# Fitting a nanobody to a Celeribacter phage head completion protein

Hydrophobic side chains and charged ones lie close together at this site, spread over strands, loops and a piece of helix. A binder has to cover the greasy parts without burying a charge that has no partner. The target was a phage head completion protein from Celeribacter, possibly a single domain of it, and the binder was a 120-residue nanobody.

Target sequence: MRFDCKFAVFREVETGRDGMNEPVTEAQEIAKGWCAAASVSRERFDALGLSGTVEAVELVVGDAAALRDLRATDRVDLDGVSYRYVSQSARPEARRRFLNLIAVREVAA

Starting nanobody: QVQLQESGGGLVQPGGSLRLSCAASGSIKIFLEMGWYRQAPGKQREQVATIALDRKTDYADSVKGRFTISRDNAKNTVYLQMNSLKPEDTAVYYCNAVAIRNGEPLGGSWGQGTQVTVSS

Folding the sequences together gives this model.
């Protein structure tokens, strides 16, 4: 497995208020690193019940605390392409732990 | 915004079962997460169960083993099968969903709620 892709995870956080006392938010980087990445298999794509214009990717990343609390609104950038987080699962390996992340994006309909 | 419609609530005896349904309508077709929340009188709304697009689930400890969440991605509908109901489960149950539109999350959609009452 080659960890030759770059990922970063961003979350919108309130950083202040404007003159109307409305929240001002900014994307904050909450994690980054190298990962192995691939398109989700045809079988898994079909099992997700997806149709039409969705691209789904699976990222293998090192298990870190910041990655365990991802939310559906978090943005996952993979080599400069933005996806939205769907879910994760653990990958117990012999001497270290990894996570599988699933993320999706719309492609033109 | 996404329109959500809950159904399936009612009055039931302790130990009984109910199945809640929530259908999402509108032009949105991709729901990253759908879930059920509940609010008893005088209490804050709490998560009951959520289910991701790939059907991975998360349950509150108080309902594990008794409640089962599922979703039908073709119909954009989420279900909550509630078994072994207890008086403590009495609450208004709300559906919520987080969707994608134009690459951005369209979140925070809430349904109107459905009352579940568990009493003898």
């Amino acid at each position: 497995m080659r960890f030759d892709c770059k990922f970063a995870v961003f979350r919108e956080v309130e950083t202040g208020r404007d003159g109307m006392n409305e929240p001002v938010t900014e994307a904050q980087e909450i994690a980054k690193g190298w990962c192995a990445a691939a398109s989700v298999s045809r079988e898994r794509f079909d099992a997700l019940g997806l149709s039409g214009t969705v691209e789904a990717v699976e990222l293998v990343v090192g298990d870190a605390a910041a990655l365990r609390d991802l939310r559906a609104t978090d943005r996952v950038d993979l080599d400069g392409v933005s996806y939205r987080y769907v879910s994760q699962s653990a990958r117990p390996e012999a001497r270290r732990r990894f996570l599988n992340l699933i993320a999706v994006r719309e492609v033109a309909a | 915004q996404v329109q959500l419609q809950e159904s399936g609530g009612g009055l039931v005896q302790p130990g009984g079962s109910l199945r809640l349904s929530c259908a999402a309508s509108g032009s949105i077709k991709i729901f990253l997460e759908m879930g059920w929340y509940r609010q008893a009188p005088g209490k804050q709304r709490e998560q009951v169960a959520t289910i991701a697009l790939d059907r991975k689930t998360d349950y509150a400890d108080s309902v594990k083993g008794r409640f089962t969440i599922s979703r039908d991605n073709a119909k954009n509908t989420v279900y909550l099968q509630m078994n072994s109901l207890k008086p403590e489960d009495t609450a208004v149950y709300y559906c919520n969903a987080v969707a994608i539109r134009n690459g951005e999350p369209l979140g925070g959609s809430w349904g109107q709620g459905t009352q579940v009452t568990v009493s003898s």

Residues are numbered sequentially along each chain, not by an antibody scheme. Every structure and every effect on binding described here was computed, not measured.

In the starting model, the binder's CDR1 met target V54, A72, R84 and E106. CDR2 lay against target L48, L50, V86 and their neighbours, while CDR3 ran past target T73, R84 and E106. Each trial was built on the current lead and compared with it.

## Trial 1: R101K

Binder R101, in CDR3, only grazed target E106. With lysine there, the modelled interface deteriorated, and the starting design stayed the lead. The variant could not be placed reliably on the target. Charge was conserved, and so marginal a contact does not explain the loss.

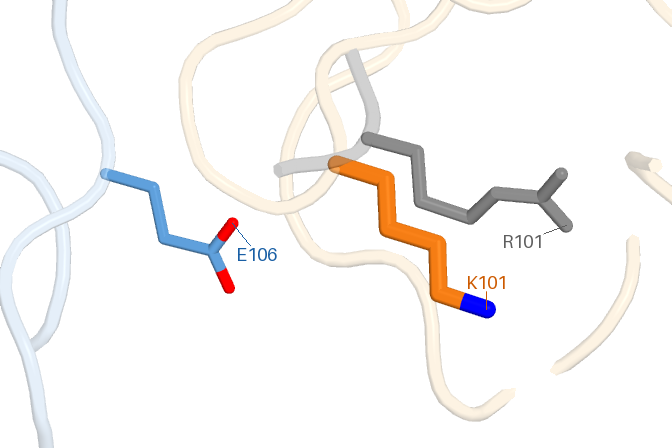
R101K beside target E106, with the old side chain gray, the new one orange and target residues blue. In every panel, a dashed line is a polar contact in that particular model; only those that persist from model to model count as bonds in the text.

## Trial 2: L32W

Binder L32, in CDR1, rested against target A72 and R84. Tryptophan came out far behind in the prediction and gave no trustworthy binding mode. The indole was probably too bulky for the space that leucine occupied.

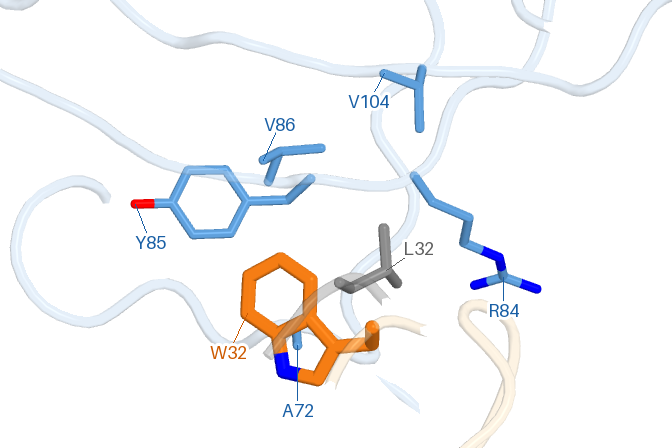
L32W with target A72, R84, Y85, V86 and V104.

## Trial 3: P105M

Binder P105, in CDR3, lay against target T73 and R84. The predicted effect of methionine was negative, and the complex became poorly defined. Proline restricts its own backbone, so removing the ring may have loosened the loop.

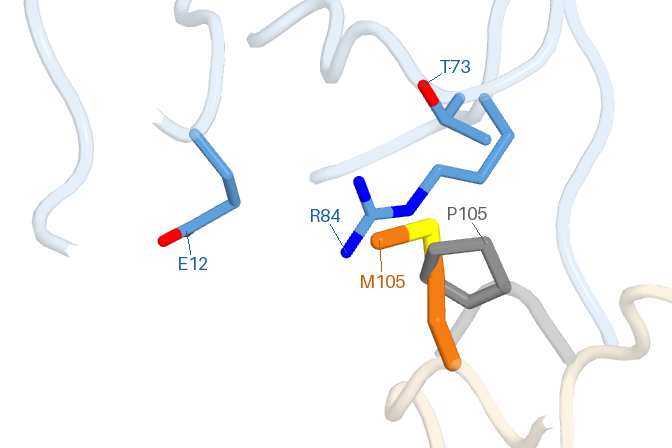
P105M with target E12, T73 and R84.

## Trial 4: A52L/E104K

Binder A52, in CDR2, touched target V86, and binder E104, in CDR3, formed a salt bridge with target R84. The pair was predicted to impair binding, and no dependable pose emerged. Leucine may have crowded the valine, or lysine may have been repelled by the arginine; the two effects could not be separated.

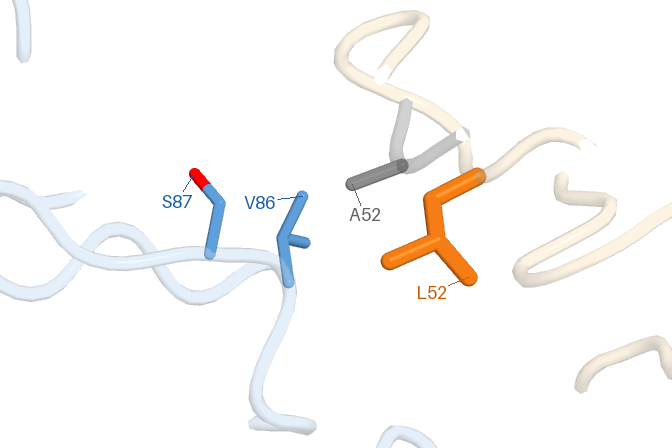
A52L with target V86 and S87.

## Trial 5: G103R/L106P

In CDR3, the backbone of binder G103 hydrogen-bonded to target R84 and E106, while binder L106 had no persistent contact. The modelled interface improved, and this variant became the current lead.

Neither new residue touched the target consistently. Elsewhere, binder E33 reached target A72, and binder I100 exchanged packing against target R84 for a backbone hydrogen bond to it. The binder also gave up the E104 salt bridge and the bond from its K56 to the target Q88 backbone. Losing a flexible glycine and gaining a proline may have reshaped CDR3, but neither substitution can be credited alone.

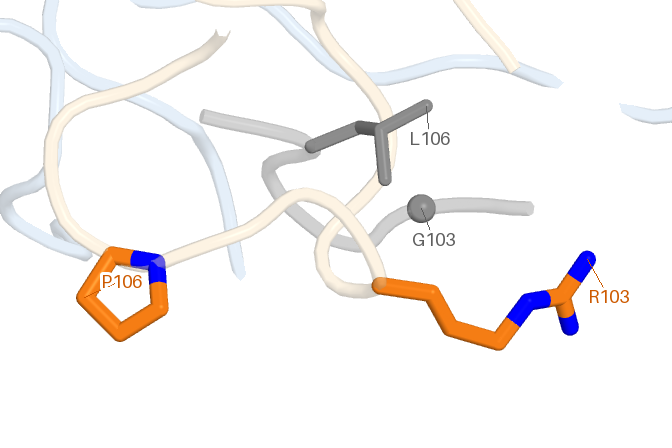
G103R/L106P, with the old binder laid onto the new pose.

## Trial 6: A52G/K56M

In CDR2, binder A52 touched target V86 and binder K56 leaned on target S87. This combination came out behind in the prediction. Both positions lost contact, and the binder's L53 left target L50 and V104 while its D54 left target L48. A new backbone hydrogen bond from binder A99 to target R84 apparently did not compensate for the looser CDR2.

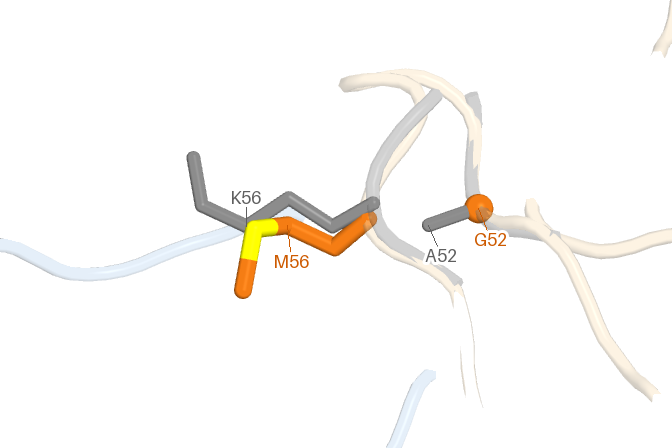
A52G/K56M, with the old binder laid onto the new pose.

## Trial 7: I30L/D54Y

Binder I30, in CDR1, contacted target V54. Binder D54, in CDR2, sat against target L48 and V86 and hydrogen-bonded to S87. The predicted effect was strongly negative, with no convincing placement of the binder. Tyrosine may have been too large for the aspartate's niche, although the altered branching at position 30 could also have contributed.

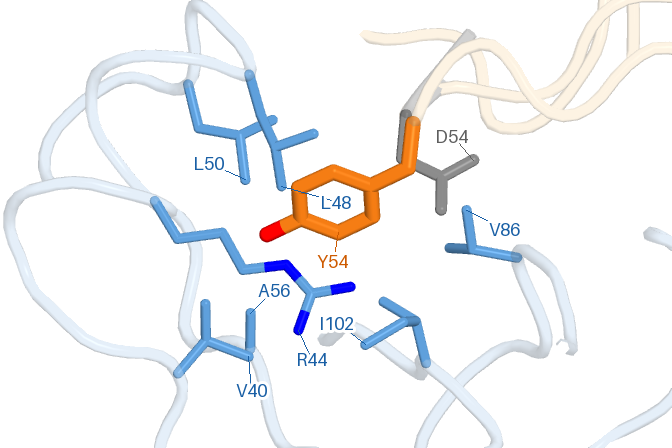
D54Y laid onto the earlier design's pose, with target V40, R44, L48, L50, A56, V86 and I102.

## Trial 8: R55G/V98G

Binder R55, in CDR2, hydrogen-bonded to the backbone of target A47, and binder V98, in CDR3, covered target A72 and T73. The modelled interface deteriorated sharply, and the pose became uncertain. Two glycines removed both side chains and probably made both loops more mobile.

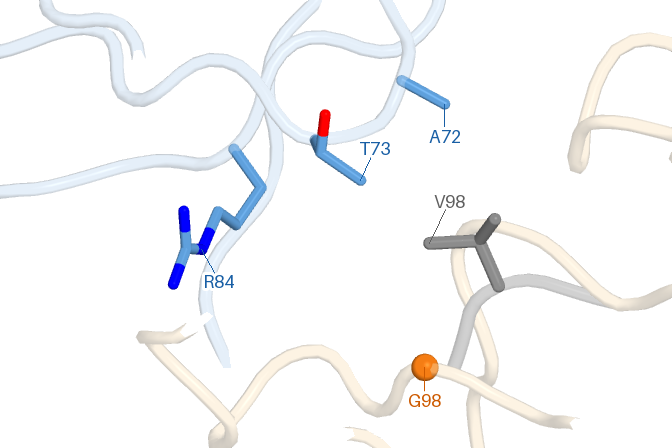
V98G with target A72, T73 and R84.

## Trial 9: G108H

Binder G108, late in CDR3, made no lasting contact with the target. Histidine was predicted to improve binding, so it joined G103R/L106P in the current lead.

The histidine made no lasting contact either, but the pose shifted. Binder N102 gained packing against target R105 and a hydrogen bond to the target E106 backbone, and binder D54 settled against target S87. Contacts from binder E33, A52 and L53 to target A72, V86 and V104, respectively, were lost. The benefit was presumably indirect, perhaps through a narrower range of CDR3 conformations.

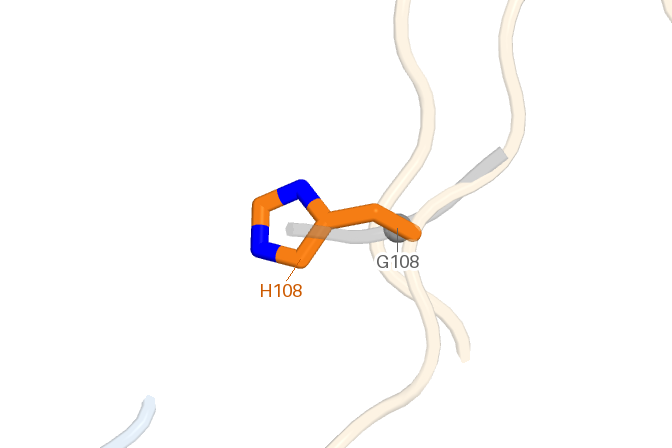
G108H, with the old binder laid onto the new pose.

## Trial 10: L32I

In the shifted pose, binder L32 rested on target R84. Its isomer came out far behind in the prediction. Isoleucine touched target T73 instead, and binder N102 lost its backbone hydrogen bond to target R84. Taken with the tryptophan result, this suggested that the position needed leucine's shape as well as its hydrophobicity.

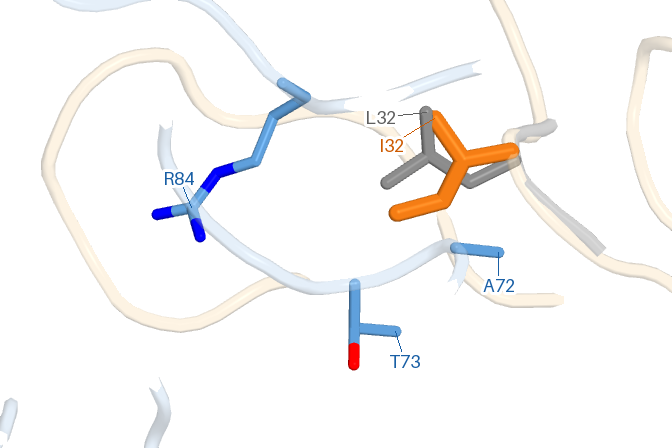
L32I with target A72, T73 and R84.

## Trial 11: P106V

Binder P106 now lay against target T73 and R84. With valine, the modelled interface deteriorated markedly. Valine kept both contacts and added packing and a backbone hydrogen bond to target E12. However, binder R101 lost its backbone bond to target R84, and binder N102 left target R105. Proline's value probably lay in holding the neighbouring loop residues in place.

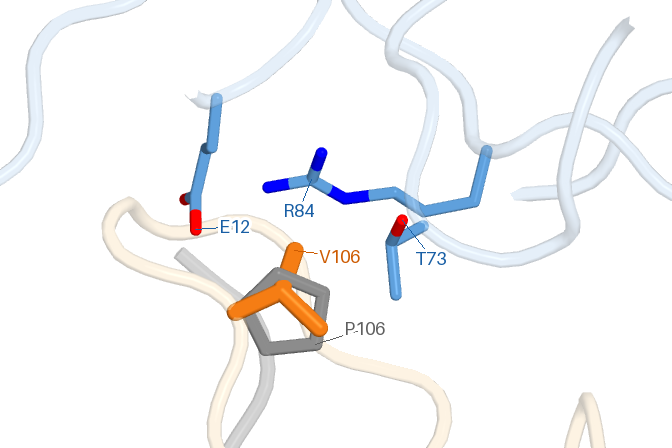
P106V with target E12, T73 and R84.

## Trial 12: A52R/P105T

Binder A52 by now only brushed target A72, and binder P105 sat against target E12. The predicted effect of the pair was negative. Arginine hydrogen-bonded to the backbone of target L70 and V86, and threonine to target E12. Yet binder I30 left target V54, and binder N102 lost its backbone bond to target R84. The new polar contacts seemed not to repay that disturbance.

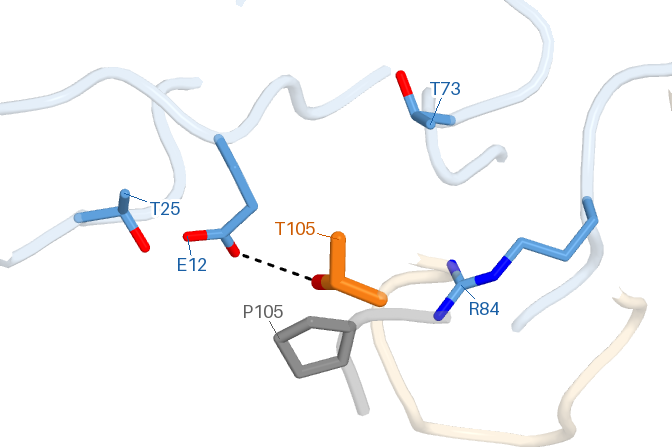
P105T with target E12, T25, T73 and R84.

## Trial 13: R103K

In the current lead, binder R103 lay along target R75 despite their like charges, formed a salt bridge with target D77, and bonded through its backbone to target R84. Lysine left predicted binding essentially unchanged and was not adopted. It kept the packing and the backbone bond, while both the salt bridge and the close approach of like charges disappeared. Those changes may have cancelled, or both may have mattered little.

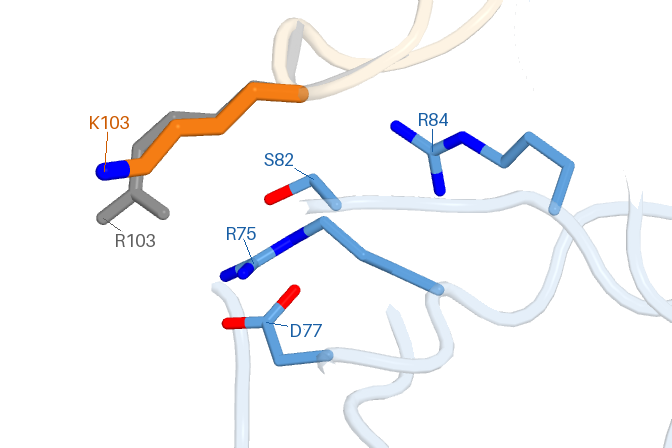
R103K with target R75, D77, S82 and R84.

## Trial 14: R103G

This substitution returned binder R103, with its contacts to target R75, D77 and R84, to the original glycine. It was predicted to impair binding severely. Glycine lost touch with the target, and binder R101 and N102 both lost their backbone bonds to target R84. In this background, the long side chain appeared to steady the whole segment.

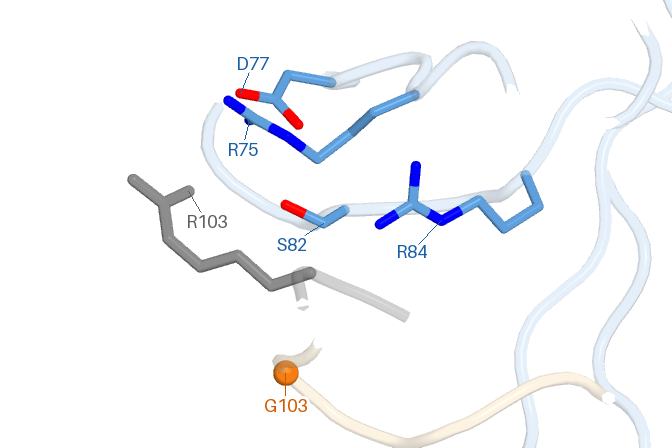
R103G with target R75, D77, S82 and R84.

## Trial 15: D54E

Binder D54 touched target S87. Glutamate, one methylene longer, came out behind in the prediction. It kept that contact and also reached target V86, so the contacts did not explain the loss. Bringing a carboxylate nearer a hydrophobic side chain may have carried a desolvation cost.

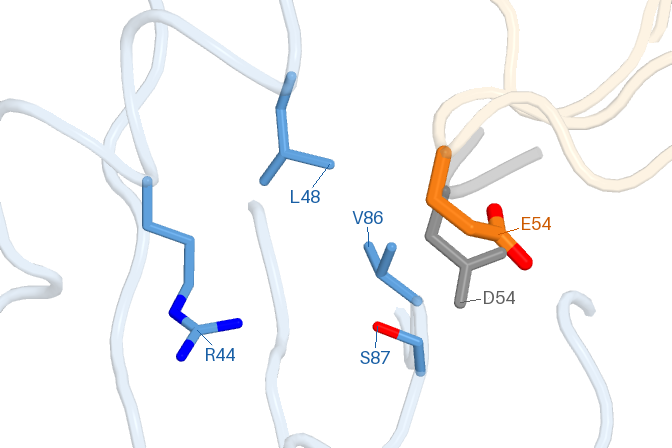
D54E with target R44, L48, V86 and S87.

## Trial 16: V98L/G107P

In CDR3, binder V98 only skimmed target T73, and binder G107 had no steady partner. The predicted effect was strongly negative. Leucine reached target A72 and T73, proline stayed out of contact, and binder R101 gained a salt bridge with target E106. But binder R101 and N102 lost their backbone bonds to target R84, and binder E104 approached the like-charged target E12. Either substitution could have distorted the loop.

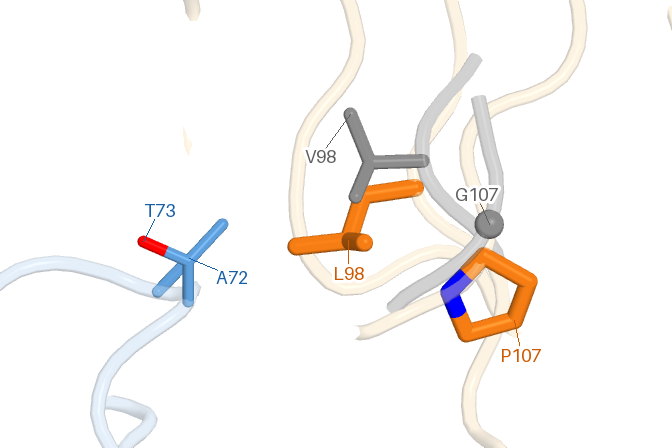
V98L/G107P with target A72 and T73.

## Trial 17: K29S/R103N

Binder K29, in CDR1, made only glancing contact with target E106, while binder R103 engaged target R75, D77 and R84. The modelled interface deteriorated greatly. Serine remained marginal, and asparagine replaced all of the arginine's contacts with a hydrogen bond to target S82. The shorter, neutral side chain was a plausible cause, though the lost CDR1 charge may have contributed.

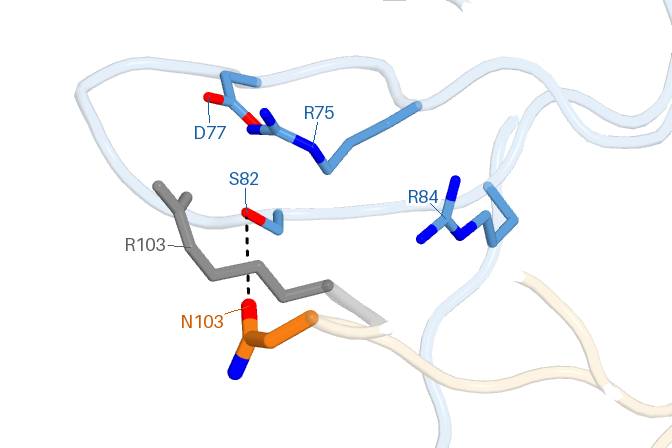
R103N with target R75, D77, S82 and R84.

## Trial 18: R103N/P106L

Here binder R103, which met target R75, D77 and R84, was replaced together with binder P106, which met target T73 and R84. The variant came out behind in the prediction. The pose shifted: asparagine kept a backbone bond to target R84 but moved to target R105 and E106, and leucine lost contact. Binder I100 left target V104 and R105. CDR3 seemed to have found a different, less favorable seat.

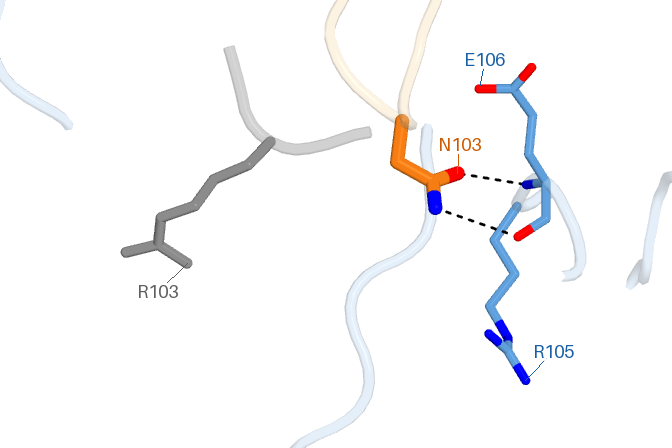
R103N with target R105 and E106, the old binder laid onto the new pose.

## Trial 19: R103L/P105L

Binder R103 spanned target R75, D77 and R84, and binder P105 touched target E12. The two leucines were predicted to impair binding. Neither held a contact, and binder R101 lost its backbone bond to target R84. Hydrophobicity alone apparently could not replace the long basic side chain and the proline ring together.

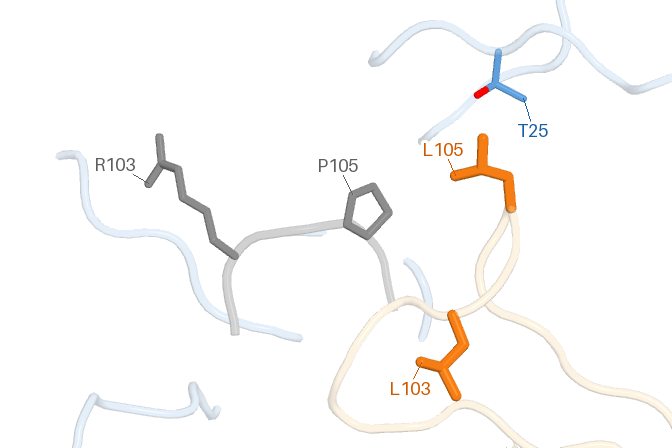
R103L/P105L with target T25, the old binder laid onto the new pose.

## The resulting design

The best design was the lead from trial 9, carrying G103R/L106P/G108H, all in CDR3. It came out far ahead of the starting nanobody in the prediction, although its modelled interface was only moderately confident.

Final sequence: QVQLQESGGGLVQPGGSLRLSCAASGSIKIFLEMGWYRQAPGKQREQVATIALDRKTDYADSVKGRFTISRDNAKNTVYLQMNSLKPEDTAVYYCNAVAIRNREPPGHSWGQGTQVTVSS

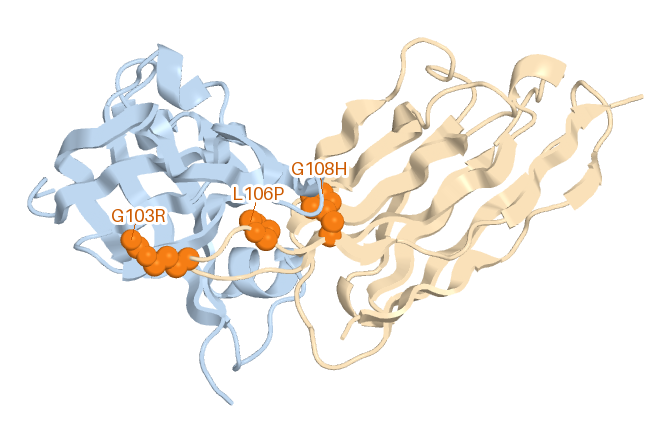
The final complex, with the target pale blue, the binder pale orange and the side chains that differ from the start as orange spheres.

## What this target wants from a binder

The predictions favored an interface centred on target R84, with backbone hydrogen bonds from binder residues 101 to 104 and with binder L32, I100 and P106 against it. Binder I100 and N102 extended this patch over target R105 and E106. At the edges, binder I30 met target V54, binder L53 met target V86, and framework N73 bonded to the target L48 backbone.

On the binder, the preferred side chains were leucine at 32, the short aspartate at 54, arginine at 101, a long basic residue at 103 and proline at 106. Histidine at 108 was favored without touching the target. Variants that replaced P105 or A52 always fell behind, though A52 was never changed alone.

The predictions argued against extra bulk or altered branching at binder position 32, against glycine at 103, and against CDR3 changes that broke the backbone bonds to target R84. Several variants gained new contacts while losing one or more of those bonds, and all of them were predicted to bind less well.